# Mutating a minibinder against a Harpellales phosducin domain-containing protein

The target was a phosducin domain-containing protein from Harpellales.

Target sequence: MSTNEISDDDSIFNELEDDDDYQRLVGQRKQQMKEEYDRIMAMKASGYGQYEEIVSEKDLMTTIAKTPNIVVHFCHPQFSTCKILDFHLQNIAQEYFEVRFVRSNVENTPFLVKKLGIKVLPHLIVYKDAKLVDRLVGFDALGNSEKFETKTLVKWLEKTGILTEKIES

Starting binder: MIEELFKELVKKFGEYFSEQLLRNFLQIFVGDFELEITEDMSEEEIQEIFEEMQRELIKFLEDLAKEQ

The predicted pose of the binder on its target:
């Protein structure tokens, strides 16, 4: 061990030690990647990373109650502005995997529409632990224009405190 | 009034739902109860609004518990 000369034996030993350390590091990286993959798949199975429609108001209310951080888009298919918001929310949902994003047709959610006083579409409600913490009415807070960028909506969502961390790609 | 309702929900539905989940359902149904109350309402009118919300919440939870 105390040799100061570079030799074929030293090179072989260093390579063997480096190979053992390398294989251990590769094994650790593979396990970490598998655990992260399994976590992401489990979250996707629970609806995270997606932007699904919830048709039943009972299911929507249950989802709000069971989901710590959820953003609900109250929408209607006759409103093109709702489709514009859908496009942005779909992209955001894929990047902010720890927040659940869903949409519901207001014709199917009469109780919540009345309870929340929803009179203008599109309408976002931001829930934390089933408590309404903020709402977006139309595009008022986004510059009163359909031409806002996705990052403008992300900034609004950040102000609500609902966004925590972006998923690395 | 609200806290008494929560204790009733835990007693009645605690075997089906966690206390946190019951608190979350209560939060959804209560919403902004204070906004539903106006200054010209009698105590009887306020109580009726609360009791209607209570009945709606209990029925919702009963139906949900049957699906489990």
């Amino acid at each position: 061990m105390s040799t100061n000369e570079i030799s074929d034996d030293d090179s072989i030993f260093n390579e063997l030690e480096d190979d053992d350390d390398y294989q251990r590091l590769v094994g650790q990286r593979k396990q970490q990647m598998k655990e992260e993959y399994d976590r992401i798949m489990a979250m996707k199975a629970s609806g995270y990373g997606q932007y699904e429609e919830i048709v039943s108001e009972k299911d929507l209310m249950t989802t709000i109650a069971k989901t710590p951080n959820i953003v609900v888009h109250f929408c209607h298919p006759q409103f093109s502005t709702c489709k514009i918001l859908d496009f942005h929310l779909q992209n955001i949902a894929q990047e902010y995997f720890e927040v659940r994003f869903v949409r519901s047709n207001v014709e199917n959610t009469p109780f919540l529409v009345k309870k929340l006083g929803i009179k203008v579409l599109p309408h976002l409600i931001v829930y934390k632990d089933a408590k309404l913490v903020d709402r977006l009415v139309g595009f008022d807070a986004l510059g009163n224009s359909e031409k806002f960028e996705t990052k403008t909506l992300v900034k609004w969502l950040e102000k609500t405190g609902i966004l925590t961390e972006k998923i690395e790609s | 009034m609200i806290e008494e309702l929560f204790k009733e929900l835990v007693k009645k539905f605690g075997e089906y739902f966690s206390e946190q989940l019951l608190r979350n359902f209560l939060q959804i149904f209560v919403g902004d109860f204070e906004l539903e109350i106006t200054e010209d309402m009698s105590e009887e009118e306020i109580q009726e609004i609360f009791e209607e919300m209570q009945r709606e919440l209990i029925k919702f939870l009963e139906d949900l518990a049957k699906e489990q």

All structures here, and all gains, losses and ties in binding, were computed rather than measured.

## Candidate 1

With glutamine in place of the binder's Phe25, predicted binding fell sharply. The ring, on the second helix, had rested against the target's Thr62 and Ala65, whereas glutamine reached only Ala65. A polar amide probably made a poor cover for this patch, and the starting design remained the incumbent.

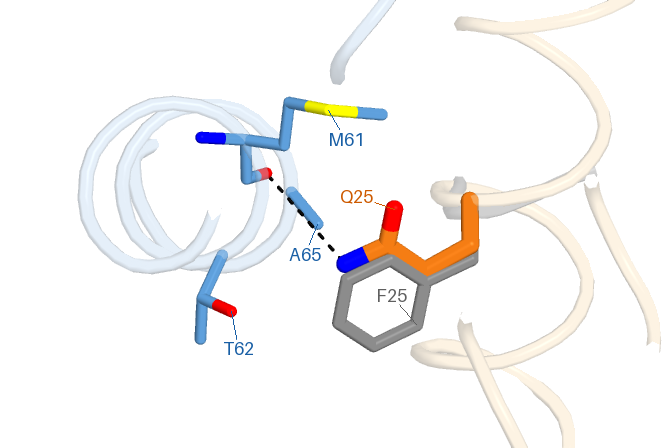
Glutamine in place of Phe25 near target Met61, Thr62 and Ala65, with the old side chain gray, the new orange and target residues blue. The close-ups each come from a single predicted structure, whose polar contacts are dashed; the text counts only contacts that most of the models share.

## Candidate 2

Asparagine in place of the binder's Gln27, with alanine in place of Glu36, lowered predicted affinity relative to the incumbent. Asn27 kept the contacts with target Ala130 and Lys131 and added a hydrogen bond to Asp129's backbone. Alanine gave up the salt bridge to target Lys115, which paired with binder Glu56 instead and lost its hydrogen bond to binder Phe29's backbone. Removing an acid near that lysine may have hurt. Neither mutation was kept.

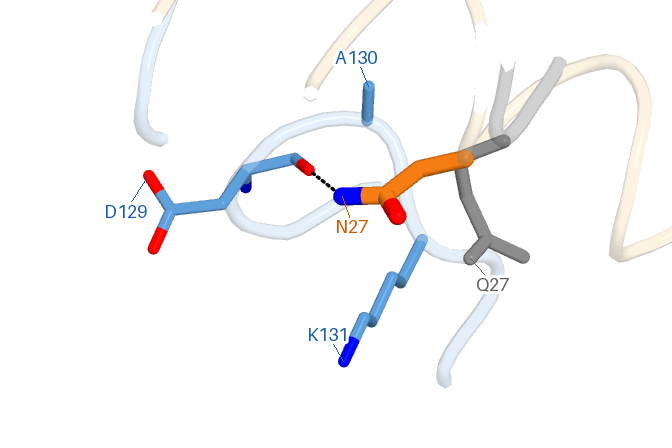
Asparagine in place of Gln27, beside target Asp129, Ala130 and Lys131.

## Candidate 3

Leucine in place of the binder's Asn24, plus glutamate in place of Gln27, was expected to weaken binding greatly, and both were dropped. No reliable bound structure emerged. Asn24 had hydrogen-bonded to the backbone of target Ala65, which a leucine side chain cannot do, while glutamate would bring negative charge near target Asp129. Either could have been responsible.

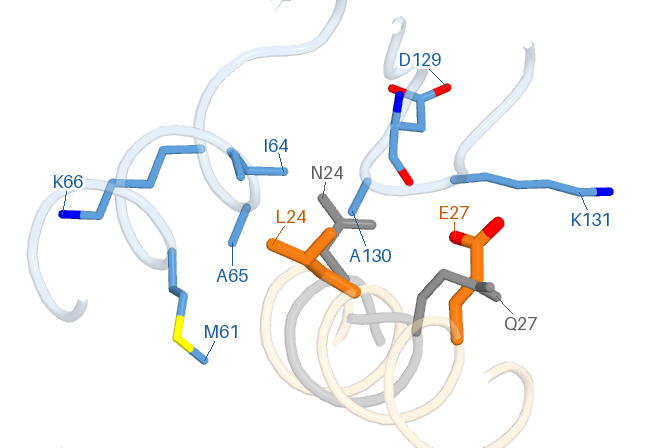
Leucine in place of Asn24 and glutamate in place of Gln27, overlaid on the earlier pose near target Ala65, Asp129 and Lys131.

## Candidate 4

Carrying aspartate in place of Phe60, the binder was predicted to bind far more weakly, and its placement became uncertain. This third-helix ring had lain against target Lys58 and Met61. Although an acid might pair with lysine, the site apparently preferred a nonpolar surface against those long side chains. Phe60 stayed.

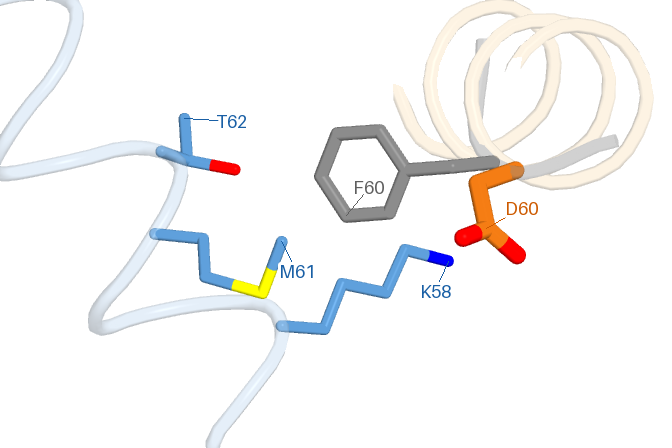
Aspartate in place of Phe60, overlaid on the earlier pose near target Lys58, Met61 and Thr62.

## Candidate 5

The variant with leucine in place of both Ile28 and Gly31 showed much poorer modelled binding and was discarded. Binder Ile28 had nestled among target Met61, Ile64, Ala65 and Ala130; leucine kept only Met61 and picked up Tyr127. Binder Gly31 had grazed target Lys115, while its replacement met Leu132. Altered branching or added bulk may have shifted the helix.

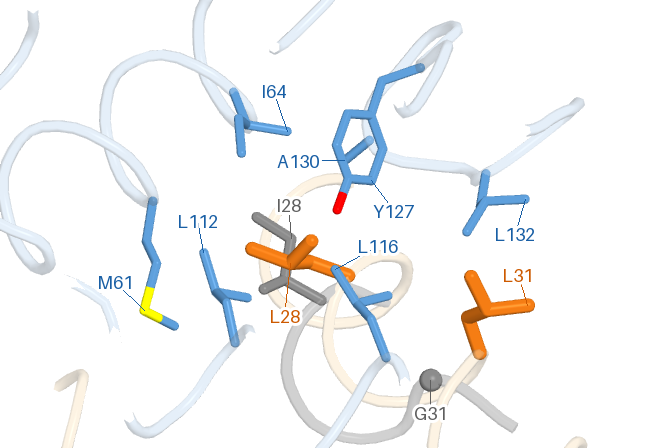
Leucines in place of Ile28 and Gly31, near target Met61, Ile64, Tyr127, Ala130 and Leu132.

## Candidate 6

With isoleucine in place of the binder's Asn24 and valine in place of Phe25, predicted binding dropped steeply, leaving no trustworthy pose. The pair removed both the amide that bonded to target Ala65 and the ring covering Thr62. Both newcomers also branch close to the backbone, which helices tend to disfavor. These effects could not be separated, and the incumbent stood.

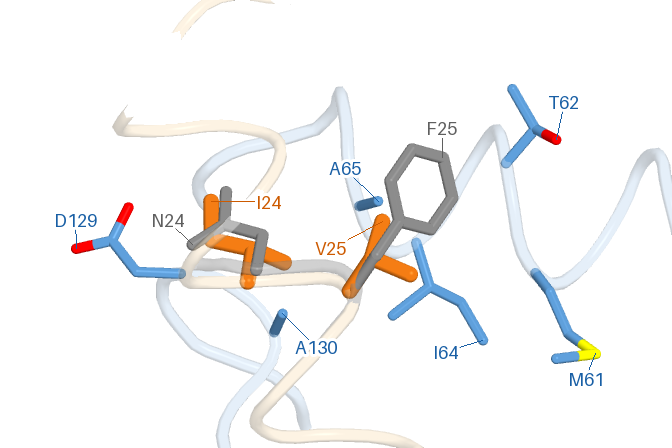
Isoleucine in place of Asn24 and valine in place of Phe25, overlaid on the earlier pose near target Thr62, Ala65 and Ala130.

## Candidate 7

Glutamine in place of the binder's Glu56 left computed affinity near the incumbent's. Either residue, on the third helix, only brushed target Phe111, suggesting that the charge mattered little. Binder Gln27 also slipped off target Ala130 without evident cost. The mutation was not adopted.

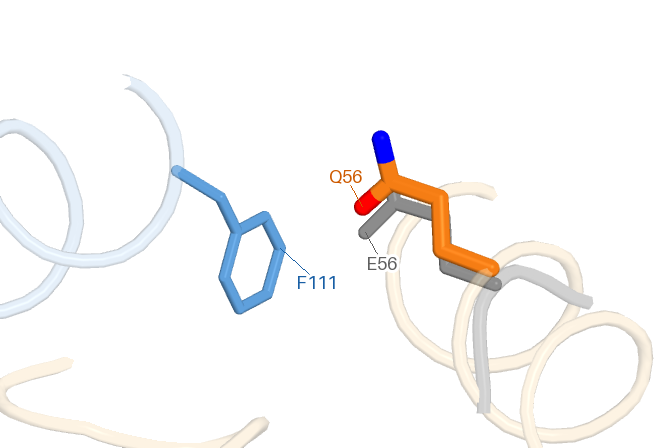
Glutamine in place of Glu56, beside target Phe111.

## Candidate 8

Aspartate in place of the binder's Ile28, together with glutamine in place of Gly31, was expected to weaken binding severely. The binder had no convincing position on the target. Burying a charge among target Met61, Ile64 and Ala65 would plausibly be costly, though crowding at position 31 could also have contributed. Both were set aside.

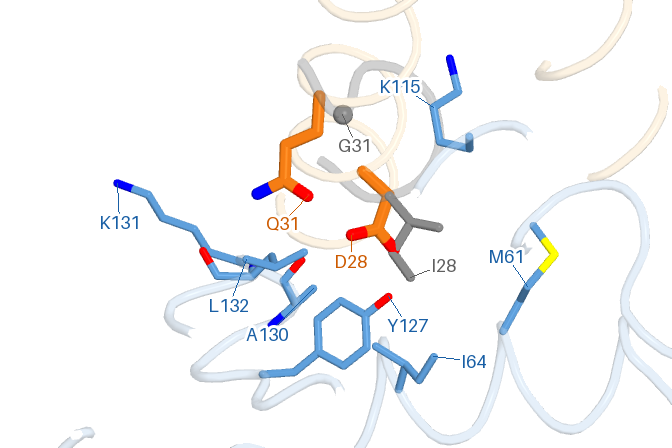
Aspartate in place of Ile28 and glutamine in place of Gly31, overlaid on the earlier pose near target Met61, Ile64 and Lys115.

## Candidate 9

Carrying asparagine in place of Gln27 and aspartate in place of Glu36, the binder improved in predicted binding and became the incumbent. Asn27 again bonded to the backbone of target Asp129. Binder Asn24 now touched Asp129 too, and binder Leu35 met target Leu116.

This differed from candidate 2 only at position 36, so aspartate outperformed alanine there. Yet it lacked Glu36's salt bridge and scarcely touched target Lys115, so its own contacts did not explain the gain. Longer-range attraction may have helped.

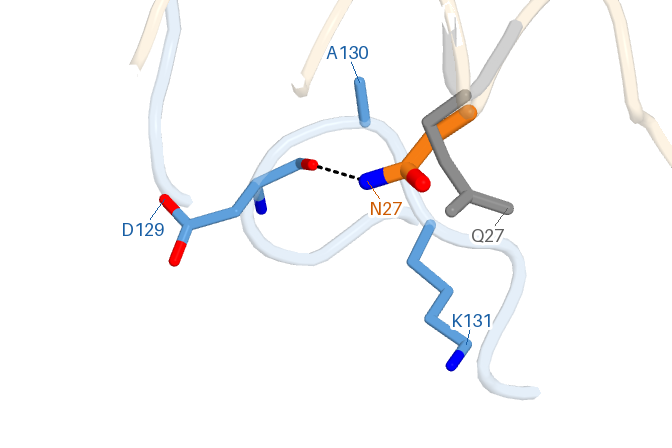
Asparagine in place of Gln27, with target Asp129, Ala130 and Lys131.

## Candidate 10

The variant with leucine in place of the binder's Asp32 showed stronger modelled binding and took over as incumbent. Asp32 had made a salt bridge with target Arg135 and a backbone-to-backbone hydrogen bond with Lys115. Leucine instead settled among target Phe111, Leu112, Lys115 and Leu116.

Binder Phe33 gained contacts with Phe111 and Lys115, and binder Asp36 formed a salt bridge with that lysine. Covering this largely nonpolar patch apparently outweighed the losses, which included the contacts with target Asp129 and binder Ile28's contact with target Met61.

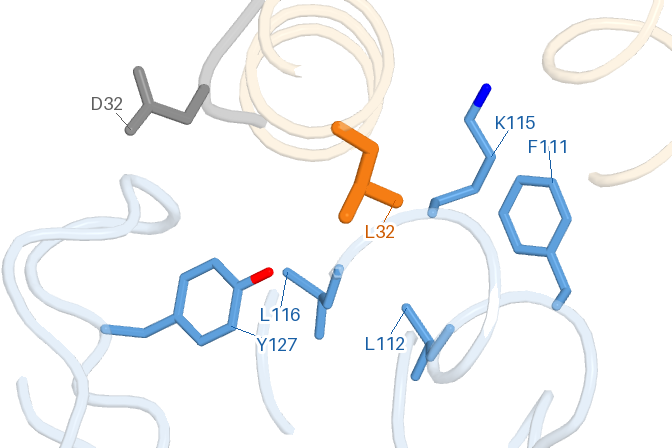
Leucine in place of Asp32 near target Phe111, Leu112, Lys115 and Leu116, with the old binder overlaid on the new pose.

## Candidate 11

With proline in place of the binder's Glu67, predicted binding held about level. Glutamate had leaned on target Lys58 and formed a salt bridge with it; proline made no lasting contact. An ion pair so near the chain's end was probably worth little. The incumbent kept Glu67.

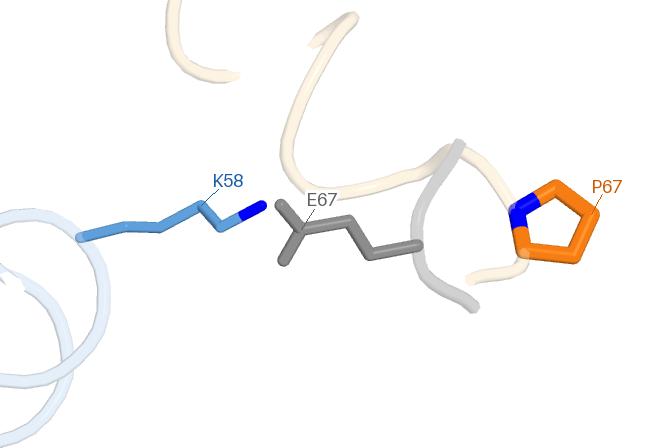
Proline in place of Glu67, near target Lys58.

## Candidate 12

Valine in place of the binder's Ile28 roughly retained the incumbent's computed affinity and was not carried forward. One carbon smaller, it lost target Ile64 but still touched Ala65 and Ala130. Keeping isoleucine's branching and nonpolar character seemed sufficient.

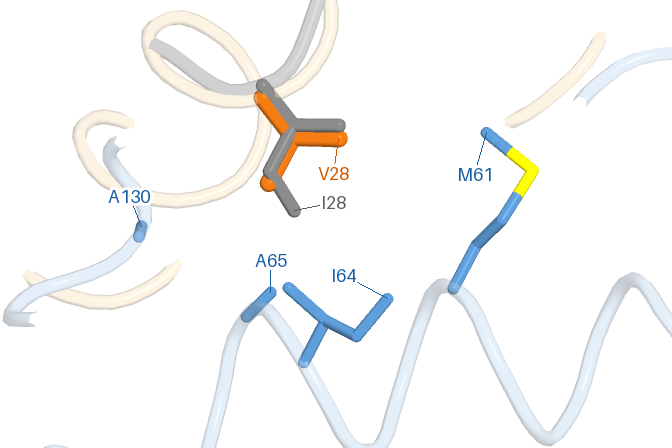
Valine in place of Ile28, among target Met61, Ile64, Ala65 and Ala130.

## Candidate 13

Tryptophan in place of the binder's Leu32, with serine in place of Phe60, was expected to weaken binding, and neither was kept. Tryptophan reached target Met61 but lost Leu116, while serine abandoned Lys58 and Met61. Binder Phe29 and Phe33 also came away from target Phe111. The loss of Phe60 echoed candidate 4, but the bulky tryptophan may also have disturbed its neighbors.

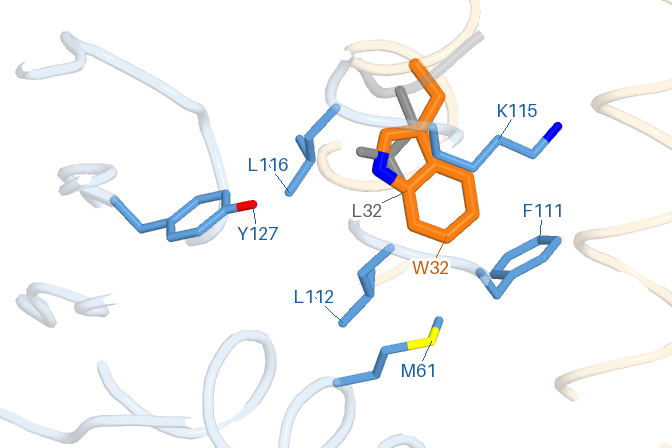
Tryptophan in place of Leu32, near target Met61, Phe111, Leu112, Lys115 and Leu116.

## Candidate 14

Carrying tyrosine in place of Phe33 and phenylalanine in place of Ile58, the binder was essentially unchanged in predicted binding. Tyrosine preserved the ring's contacts with target Phe111 and Lys115, suggesting room for a hydroxyl. Binder position 58 made no steady contact with the target either way. The incumbent stayed.

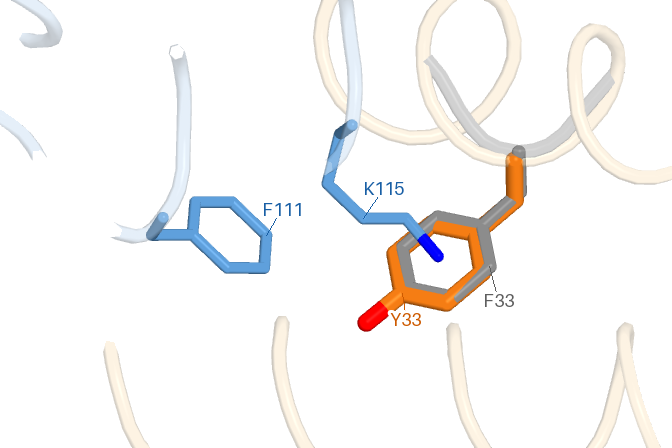
Tyrosine in place of Phe33, against target Phe111 and Lys115.

## Candidate 15

The variant with aspartate in place of the binder's Asn24 and valine in place of Phe33 showed reduced modelled binding and was dropped. Aspartate still touched target Ala65 and Ala130 but, lacking an amide donor, lost the hydrogen bond. Valine fell short of target Phe111 and Lys115, and binder Asp36 lost its salt bridge. Either mutation could explain the decline.

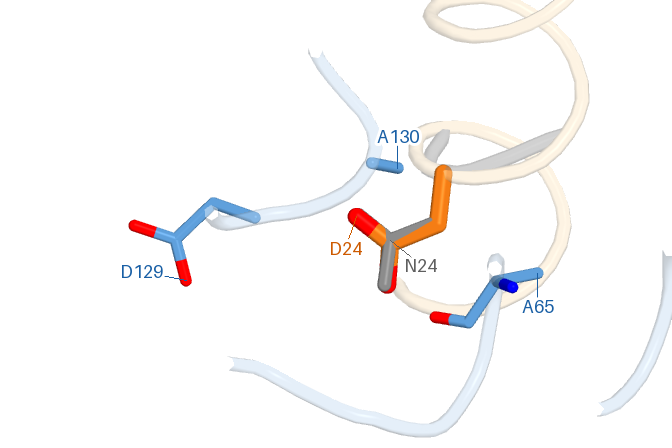
Aspartate in place of Asn24, beside target Ala65, Asp129 and Ala130.

## Candidate 16

With leucine in place of the binder's Phe25, predicted binding stayed about the same, and the incumbent held. Like glutamine in candidate 1, leucine kept target Ala65 and lost Thr62. Their different outcomes suggested that nonpolar character mattered more than the ring or the Thr62 contact.

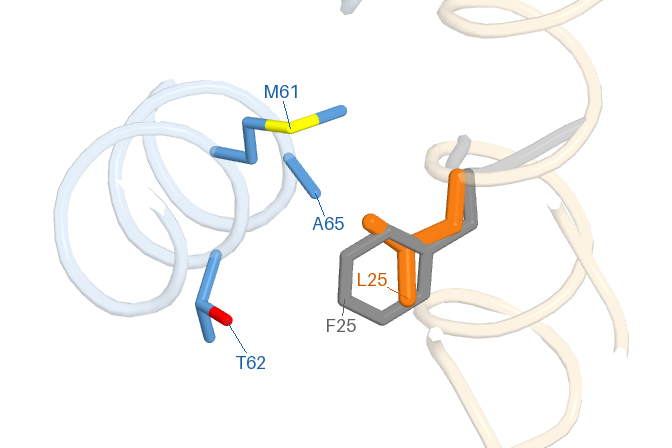
Leucine in place of Phe25, near target Met61, Thr62 and Ala65.

## What the target wants

The best design was candidate 10, predicted to bind far better than the start. It carried asparagine in place of Gln27, leucine in place of Asp32 and aspartate in place of Glu36.

Final binder: MIEELFKELVKKFGEYFSEQLLRNFLNIFVGLFELDITEDMSEEEIQEIFEEMQRELIKFLEDLAKEQ

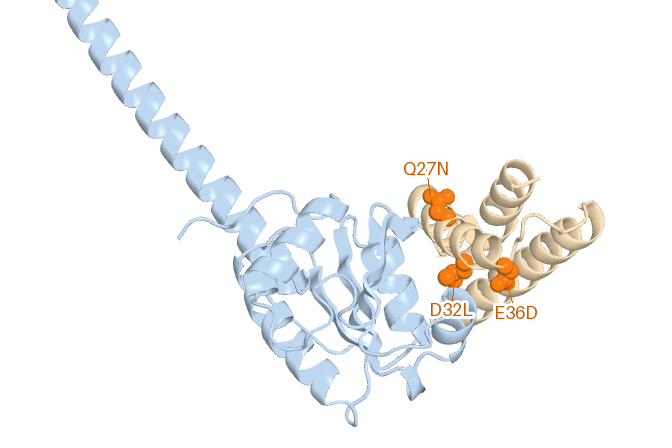
The final complex, with the target pale blue, the binder pale orange and the mutated side chains as orange spheres.

The predictions favored a largely nonpolar second helix spanning two target patches. Around target Ala65, they accepted phenylalanine or leucine at binder position 25, and isoleucine or valine at 28. Around target Phe111 and Leu116, they favored leucine at 32, with phenylalanine or tyrosine at 33. Binder Leu21, Phe29 and Leu35 added contacts but were never varied. On the third helix, Phe60 covered target Lys58 and Met61.

At the edges, the predictions favored an acid at binder position 36, near target Lys115, with aspartate accompanied by Asn27. Binder Asn24 seemed worth keeping for its hydrogen bond, and Gly31 for its small size, though both were only changed alongside other residues. The binder's charges at 56 and 67 appeared dispensable. The clearest things to avoid were glutamine at binder position 25 and aspartate at 60, and probably a buried charge at 28.